Student: Which surface of the target does the binder cover?

Tutor: The target is an ABM domain-containing protein from Colletotrichum. The binder, a nanobody, covers a helical stretch, a neighboring strand and the adjoining loops, a surface that mixes hydrophobic and charged side chains.

Student: Here is the target sequence: MATVFQVTVHVHPRDVSRFLEASEPTIEKMKRESELMYFEMYQMHDSPGTIIWIEKWSEPVDWILKHQMTKDYYNDYFDATEPFYIKPRELKILSPLGPRYAYQKS

And here is the starting nanobody: EVQLVESGGGLVQAGGSLRLSCAASGSISNALFVGWYRQAPGKQRVVVASILLRIYPRYSNSVKGRFTISRDNAKNTVYLQMNSLKPEDTAVYYCWLQDEDTNYYWGQGTQVTVSS

Modelled complex:
Amino acid sequence: MATVFQVTVHVHPRDVSRFLEASEPTIEKMKRESELMYFEMYQMHDSPGTIIWIEKWSEPVDWILKHQMTKDYYNDYFDATEPFYIKPRELKILSPLGPRYAYQKS
Amino acid sequence: EVQLVESGGGLVQAGGSLRLSCAASGSISNALFVGWYRQAPGKQRVVVASILLRIYPRYSNSVKGRFTISRDNAKNTVYLQMNSLKPEDTAVYYCWLQDEDTNYYWGQGTQVTVSS
């Protein structure tokens, strides 16, 4: 039922702070969505211009594509962030394997 | 191992139309993204249009309402219909695909020149 998106973007290392700043309005809107269960962004250890994030949604992929990804604020995101991309973003769609293979310390 | 070959570029007057085609050497049915980028002289390659997960087209603001991306999985072909062309649309247009294993493939490009 739950769906995980792993997104990778590639920006010039000097643009990382500006890319993150440009992303903030959309991140704040996503955090208001009741279906978003988890979100975290990472910088790749040995490639500072490579930014990866995890979005966990309580809904299946078809719902996300039809109802979530059609929201107008994603257009604002792409307008603000795509000028920084040095190559196309990458998307991996993952399924949680269940609580046996999950752990988060409280 | 997917090869992409663009065609349909050329010289056209402003206000005119062109249709670009991108023939893939293999099946595109399971591609995560298919799309078009363009590169104007002296500028970096930027997105024009894409189809996410076979269904959801997205367009850059500069082309929205004028360009239409589509795909024909039976022909393993991606199209870009370009209407109301402007001199600012002059660029080399590249077809691009990300397969289900997240590998990238680019075509060699096709030149579009829009005269005023």

How should I read the results?

Tutor: All structures and outcomes here are computed, with each verdict resting on a model's rating of the interface instead of a measurement. Each design is made from the best so far, the incumbent, and compared with it. Numbering is sequential along each chain, without an antibody scheme.

Student: Take N30G first. The binder's Asn30, in CDR1, has no steady contact with the target.

Tutor: Predicted binding is essentially unchanged, so the starting design stays. Gly30 makes no steady contact either, which suggests this side chain matters little to the interface.

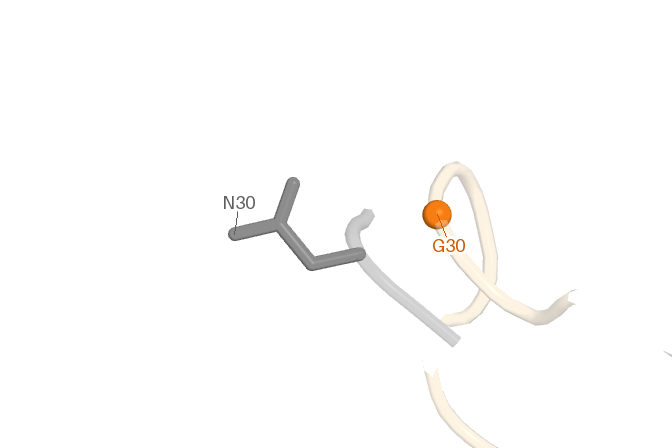
N30G, with no target residue near enough to draw; close-ups show the old side chain in gray, the new in orange and target residues in blue. The close-ups each come from a single predicted structure, whose polar contacts are dashed; the discussion ignores those that don't recur across predictions.

Student: What about T102E? Thr102, in CDR3, rests against the target's Lys92.

Tutor: It is predicted to bind worse and is dropped. The model cannot place this design confidently, so there are no contacts to interpret. A glutamate might seem to suit Lys92, but the target's Glu90 is also nearby and could repel it.

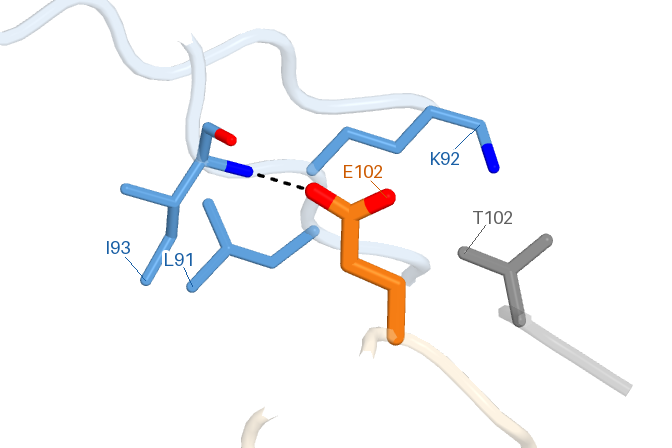
T102E with the target's Leu91, Lys92 and Ile93.

Student: Next is F33E/Y56T/Y104N. Phe33 in CDR1 touches the target's Leu91, and Tyr104 in CDR3 its Glu90. Tyr56 in CDR2 lies against Leu65, Lys66 and Thr70, hydrogen bonding to the Lys66 backbone.

Tutor: This design is predicted to bind far better and becomes the incumbent. Glu33 forms a salt bridge with the target's Arg89, Thr56 hydrogen bonds to the Leu65 backbone while touching Leu65 and Met69, and Asn104 meets Pro88. Elsewhere, the binder's Leu32 gains contact with Leu91, Ile55 with Lys66, and Gln98 bonds to the Arg89 backbone. Shedding three aromatic rings may let the loops settle closer, though no single mutation can take the credit.

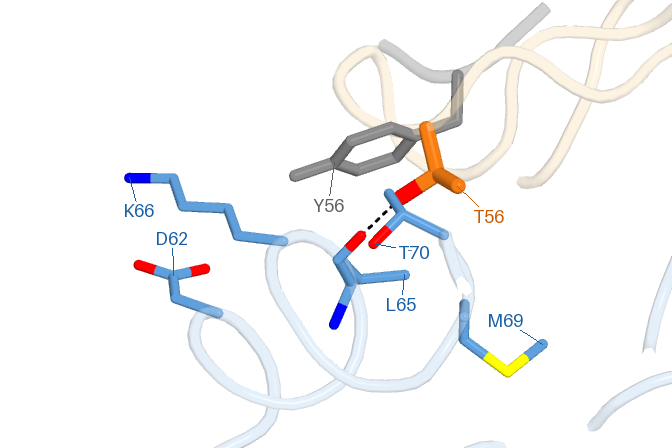
Y56T with the target's Asp62, Leu65, Lys66, Met69 and Thr70.

Student: Then E33R, which changes the glutamate paired with the target's Arg89?

Tutor: That is expected to reduce affinity, so Glu33 stays. Arg33 touches Arg89 and bonds to its backbone, but attraction gives way to two positive charges side by side, the likely cost. The binder's Arg58 also finds hydrogen bonds to the Met69 backbone and Asn75, while its Asn61 loses a backbone bond to Asp79.

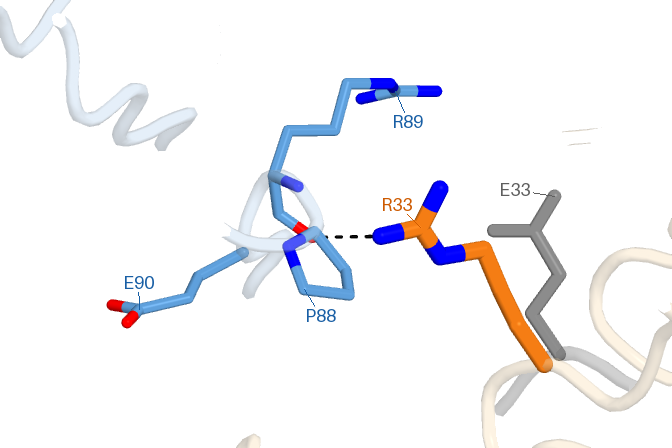
E33R with the target's Pro88, Arg89 and Glu90.

Student: And T56F? Thr56 has that bond to the target's Leu65 backbone, plus contact with Leu65 and Met69.

Tutor: By the score it is inferior, and Thr56 is retained. Phe56 touches Leu65, Met69 and Thr70 but cannot make the side-chain hydrogen bond. The binder's Arg58 gains a salt bridge with Glu82, yet Leu52 loses Leu91, Ile55 loses Lys66 and Asn61 loses Asn75. The ring probably displaces its neighbors.

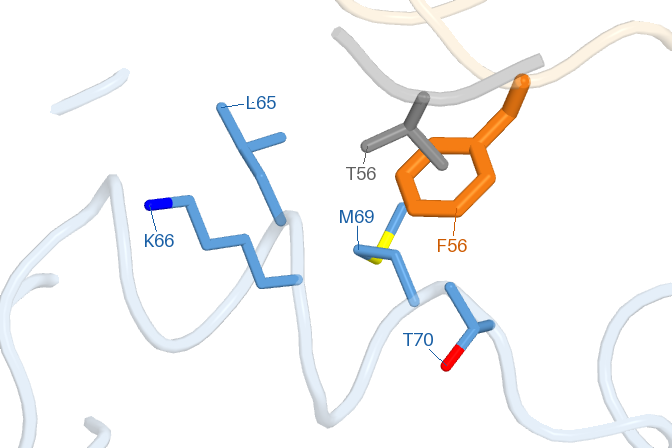
T56F with the target's Leu65, Lys66, Met69 and Thr70.

Student: How does E100R fare? Glu100, in CDR3, has no steady partner on the target.

Tutor: It is expected to enhance affinity, making this the new incumbent. Arg100 shows no steady contact here either, so contacts don't explain the gain. Reversing the charge might suit a target surface with many acidic residues, but that is a guess.

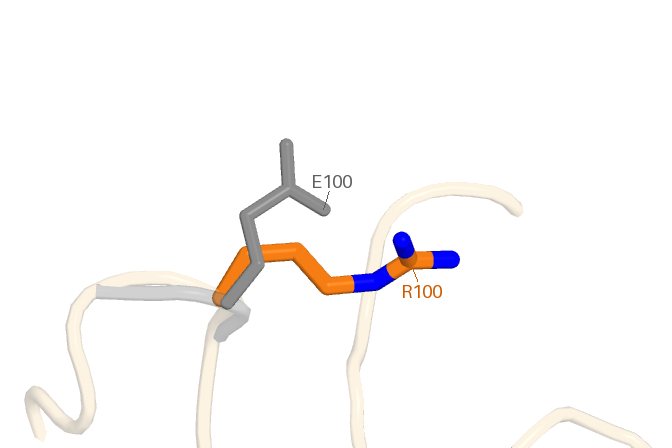
E100R, with no target residue near enough to draw.

Student: Now T102N. In the incumbent, Thr102 touches the target's Glu90 and Lys92.

Tutor: The mutation is computed to be favorable and is carried forward. Asn102 keeps the Glu90 contact and, in place of touching Lys92, hydrogen bonds to the Leu91 backbone. A neutral amide seems well suited to the exposed backbone of this strand.

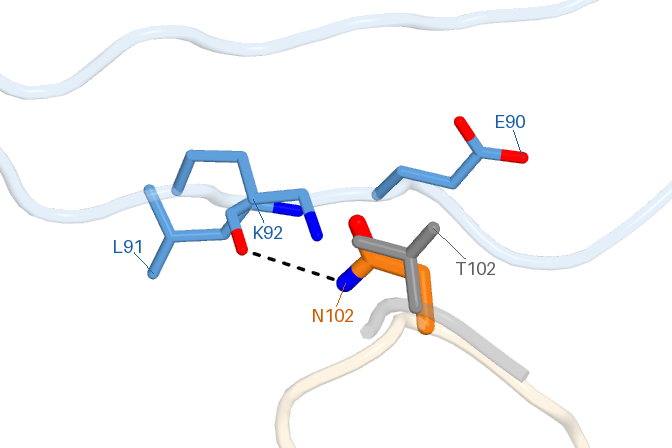
T102N with the target's Glu90, Leu91 and Lys92.

Student: Consider L32M/N102M/N104W. Leu32 sits against the target's Leu91, Asn102 touches Glu90 and bonds to the Leu91 backbone, and Asn104 touches Pro88.

Tutor: Predicted binding is far worse, and the incumbent stands. Met32 only grazes Leu91, and Met102 touches Glu90 without the hydrogen bond. Trp104 reaches Pro88, but the binder's Trp96 loses it. Both the missing bond and crowding at the proline could contribute, and this design cannot separate them.

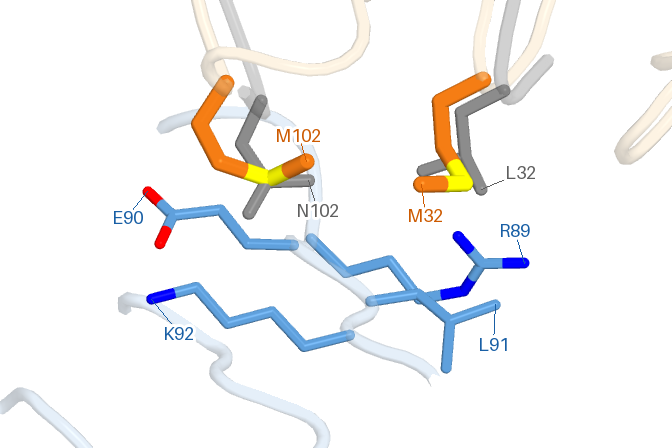
N102M and L32M with the target's Arg89, Glu90, Leu91 and Lys92.

Student: What does N30G do on the present incumbent, where Asn30 still has no steady target contact?

Tutor: Again the computed effect is neutral, and Asn30 remains. The glycine engages nothing, so the position appears tolerant in both backgrounds.

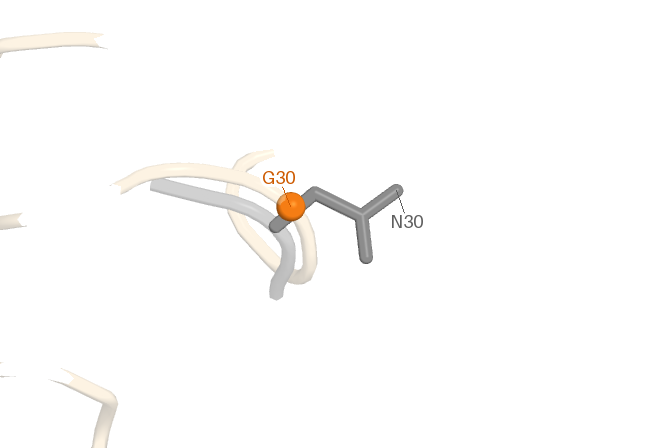
N30G, with no target residue close enough to appear.

Student: And Y59H? Tyr59, in CDR2, just brushes the target's Asn75.

Tutor: The two designs are about level by the score, so the incumbent is kept. His59 brushes Asn75 too, and such a marginal contact probably depends little on which ring supplies it.

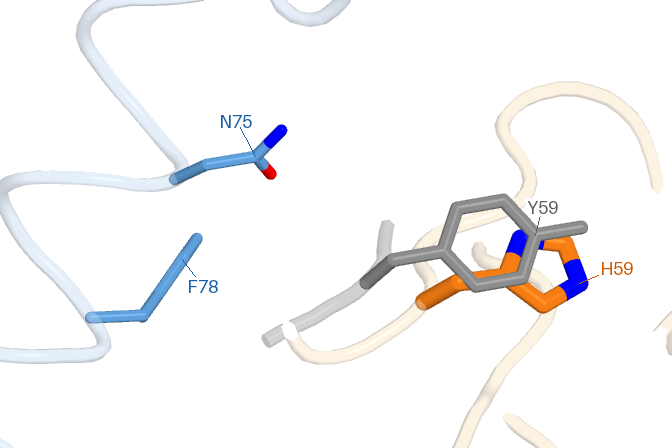
Y59H with the target's Asn75 and Phe78.

Student: Next, L52S. Leu52, in CDR2, nestles against the target's Leu65, Met69 and Leu91.

Tutor: This is expected to reduce affinity sharply, and Leu52 stays. Ser52 loses all three partners and only skims Arg89. The binder's Thr56 picks up Thr70 and its Gln98 gains a bond to Arg89, without making up the difference. Leucine likely fills a hydrophobic patch between helix and strand that small, polar serine leaves uncovered.

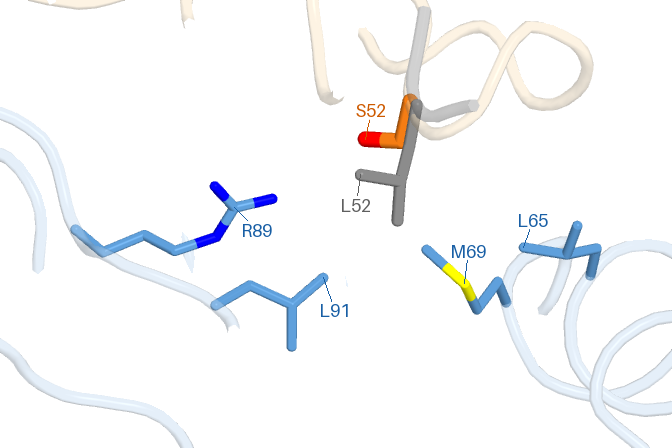
L52S with the target's Leu65, Met69, Arg89 and Leu91.

Student: What about its neighbor, with L53Q? Leu53 leans on the target's Leu65 and Ile93.

Tutor: Expected affinity hardly moves, and the incumbent holds. Gln53 touches the same two residues. Plausibly its methylene groups supply the packing while its amide stays in water.

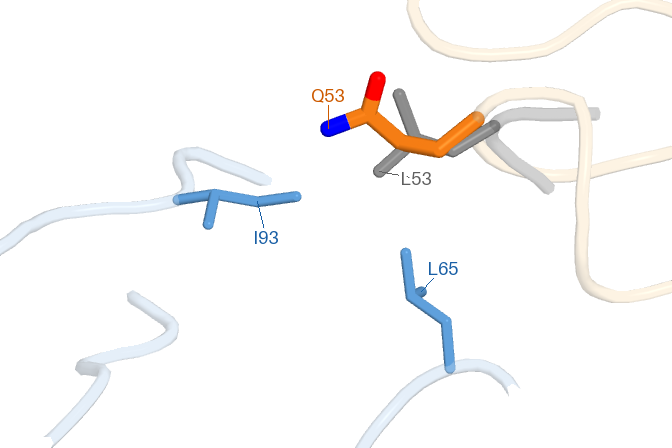
L53Q with the target's Leu65 and Ile93.

Student: Then N102I, replacing the asparagine that touches the target's Glu90 and bonds to its Leu91 backbone?

Tutor: It is computed to be strongly unfavorable, so Asn102 is kept. Ile102 still touches Glu90, but the hydrogen bond is gone. This lone mutation supports the idea that the site wants a neutral polar group able to reach the backbone.

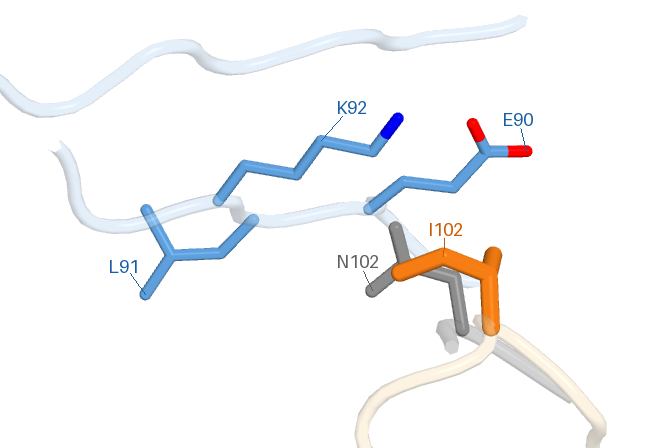
N102I with the target's Glu90, Leu91 and Lys92.

Student: Take L52F/L53V/I55Y, all in CDR2. All three old residues touch the target's Leu65. Leu52 also meets Met69 and Leu91, Leu53 meets Ile93, and Ile55 meets Lys66.

Tutor: The design is far inferior by the score and is set aside. Phe52 keeps leucine's partners and adds Arg89, but Val53 no longer reaches Ile93 and Tyr55 has no steady contact. The binder's Thr56 loses Met69, though Gln98 gains a bond to Arg89. The loop seems to fit less well overall, with no one mutation clearly responsible.

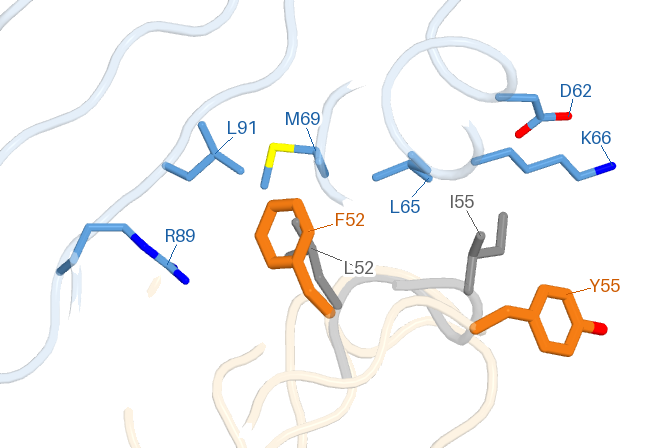
L52F and I55Y with the target's Asp62, Leu65, Lys66, Met69, Arg89 and Leu91.

Student: How about L53F/I55L/D101S? Leu53 touches the target's Leu65 and Ile93, Ile55 its Leu65 and Lys66, and Asp101 in CDR3 grazes Lys92.

Tutor: It is predicted to bind much worse, leaving the incumbent in place. Phe53 keeps both partners, Leu55 holds only Leu65, and Ser101 has no steady contact. The binder's Leu52 also loses Leu65, while Thr56 loses its hydrogen bond and Met69. Altered side-chain shapes may shift CDR2 off the helix, although D101S could share the blame.

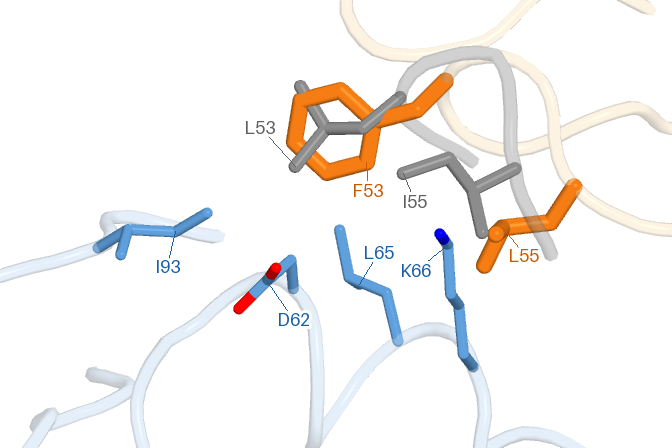
L53F and I55L with the target's Asp62, Leu65, Lys66 and Ile93.

Student: And R58Y? Arg58, in CDR2, sits close to the target's Arg89, a like charge.

Tutor: No real change in binding is predicted, so Arg58 stays. Tyr58 removes that pairing and lies against Asn75 and Phe78. The binder's residue 59 gains a backbone bond to Asn75, while Asn61 loses its backbone bond to Asp79. Gains and losses may simply cancel.

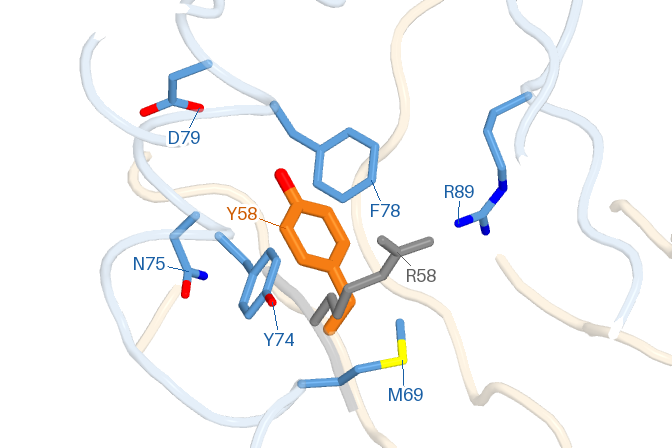
R58Y with the target's Met69, Tyr74, Asn75, Phe78, Asp79 and Arg89.

Student: Now E33N/Q98F/D101V. Glu33 forms the salt bridge with the target's Arg89, Gln98 in CDR3 bonds to that arginine's backbone, and Asp101 grazes Lys92.

Tutor: Together they are computed to be highly unfavorable and are not kept. No reliable binding arrangement emerges, so new contacts are unknown. Removing both polar links to Arg89 is a plausible cause, but it remains an inference.

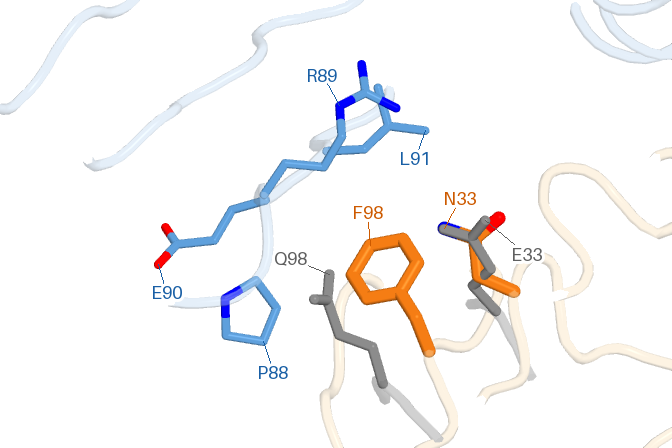
Q98F and E33N with the target's Pro88, Arg89, Glu90 and Leu91.

Student: What of L52V/T56N/R100D? Leu52 touches the target's Leu65, Met69 and Leu91. Thr56 bonds to the Leu65 backbone and touches Met69, and in this incumbent the Arg100 backbone bonds to Lys92.

Tutor: A large drop in affinity is expected, so the incumbent survives. Val52 reaches only Met69, Asn56 keeps the hydrogen bond but touches Leu65 instead of Met69, and Asp100 has no steady contact. The binder's Leu53 gains Leu91 while Ile55 loses Lys66. A shorter residue at 52 and an acid at 100 both echo earlier disadvantages, but their shares are unresolved.

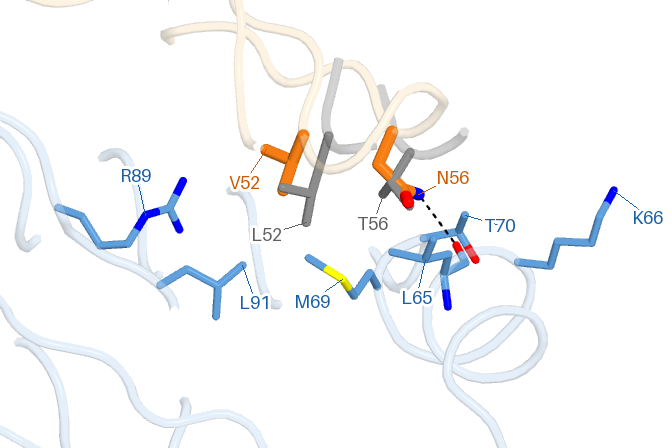
T56N and L52V with the target's Leu65, Lys66, Met69, Thr70, Arg89 and Leu91.

Student: Which design comes out best overall?

Tutor: The one carrying F33E/Y56T/E100R/T102N/Y104N. It has a confidently modelled interface and is predicted to bind far better than the start.

Its sequence is: EVQLVESGGGLVQAGGSLRLSCAASGSISNALEVGWYRQAPGKQRVVVASILLRITPRYSNSVKGRFTISRDNAKNTVYLQMNSLKPEDTAVYYCWLQDRDNNNYWGQGTQVTVSS

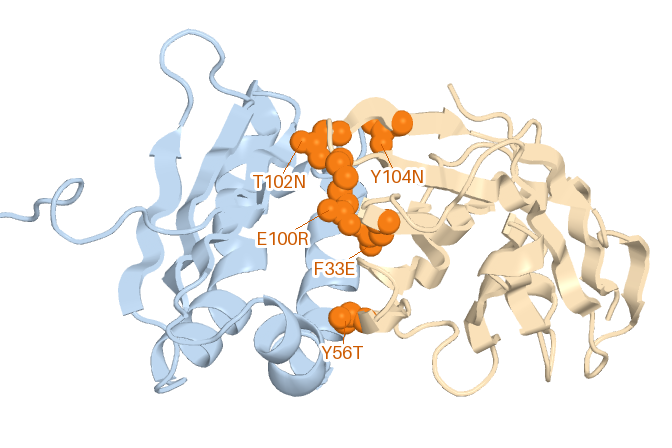
The final complex, with the target in pale blue, the binder in pale orange and side chains that differ from the start as orange spheres.

Student: So what does this target want from a binder?

Tutor: The predictions favor hydrophobic cover for the target's Leu65, Met69 and Leu91, centered on the binder's Leu52. Leu32, Leu53 and Ile55 flank it, and a small hydrogen-bonding residue such as Thr56 suits the helix backbone.

Along the strand and the loop before it, they favor specific polar partners: Glu33 for the charge of the target's Arg89, Gln98 for its backbone, and Asn102 for the Leu91 backbone. Arginine is preferred to glutamate at binder position 100, for unclear reasons. The binder's Trp96, Asn104 and Trp106 surround Pro88, and its framework adds Gln44 at Pro83, Val47 at Glu82, Asn61 at Asp76 and Asp79, and Lys64 at Asp72, though these are not tested individually.

Binder positions 30, 53, 58 and 59 tolerate the single mutations tried. The predictions argue against a positive charge at 33, a small polar residue at 52, a bulky ring at 56, an acidic or hydrophobic residue at 102, and reshaping several CDR2 side chains at once.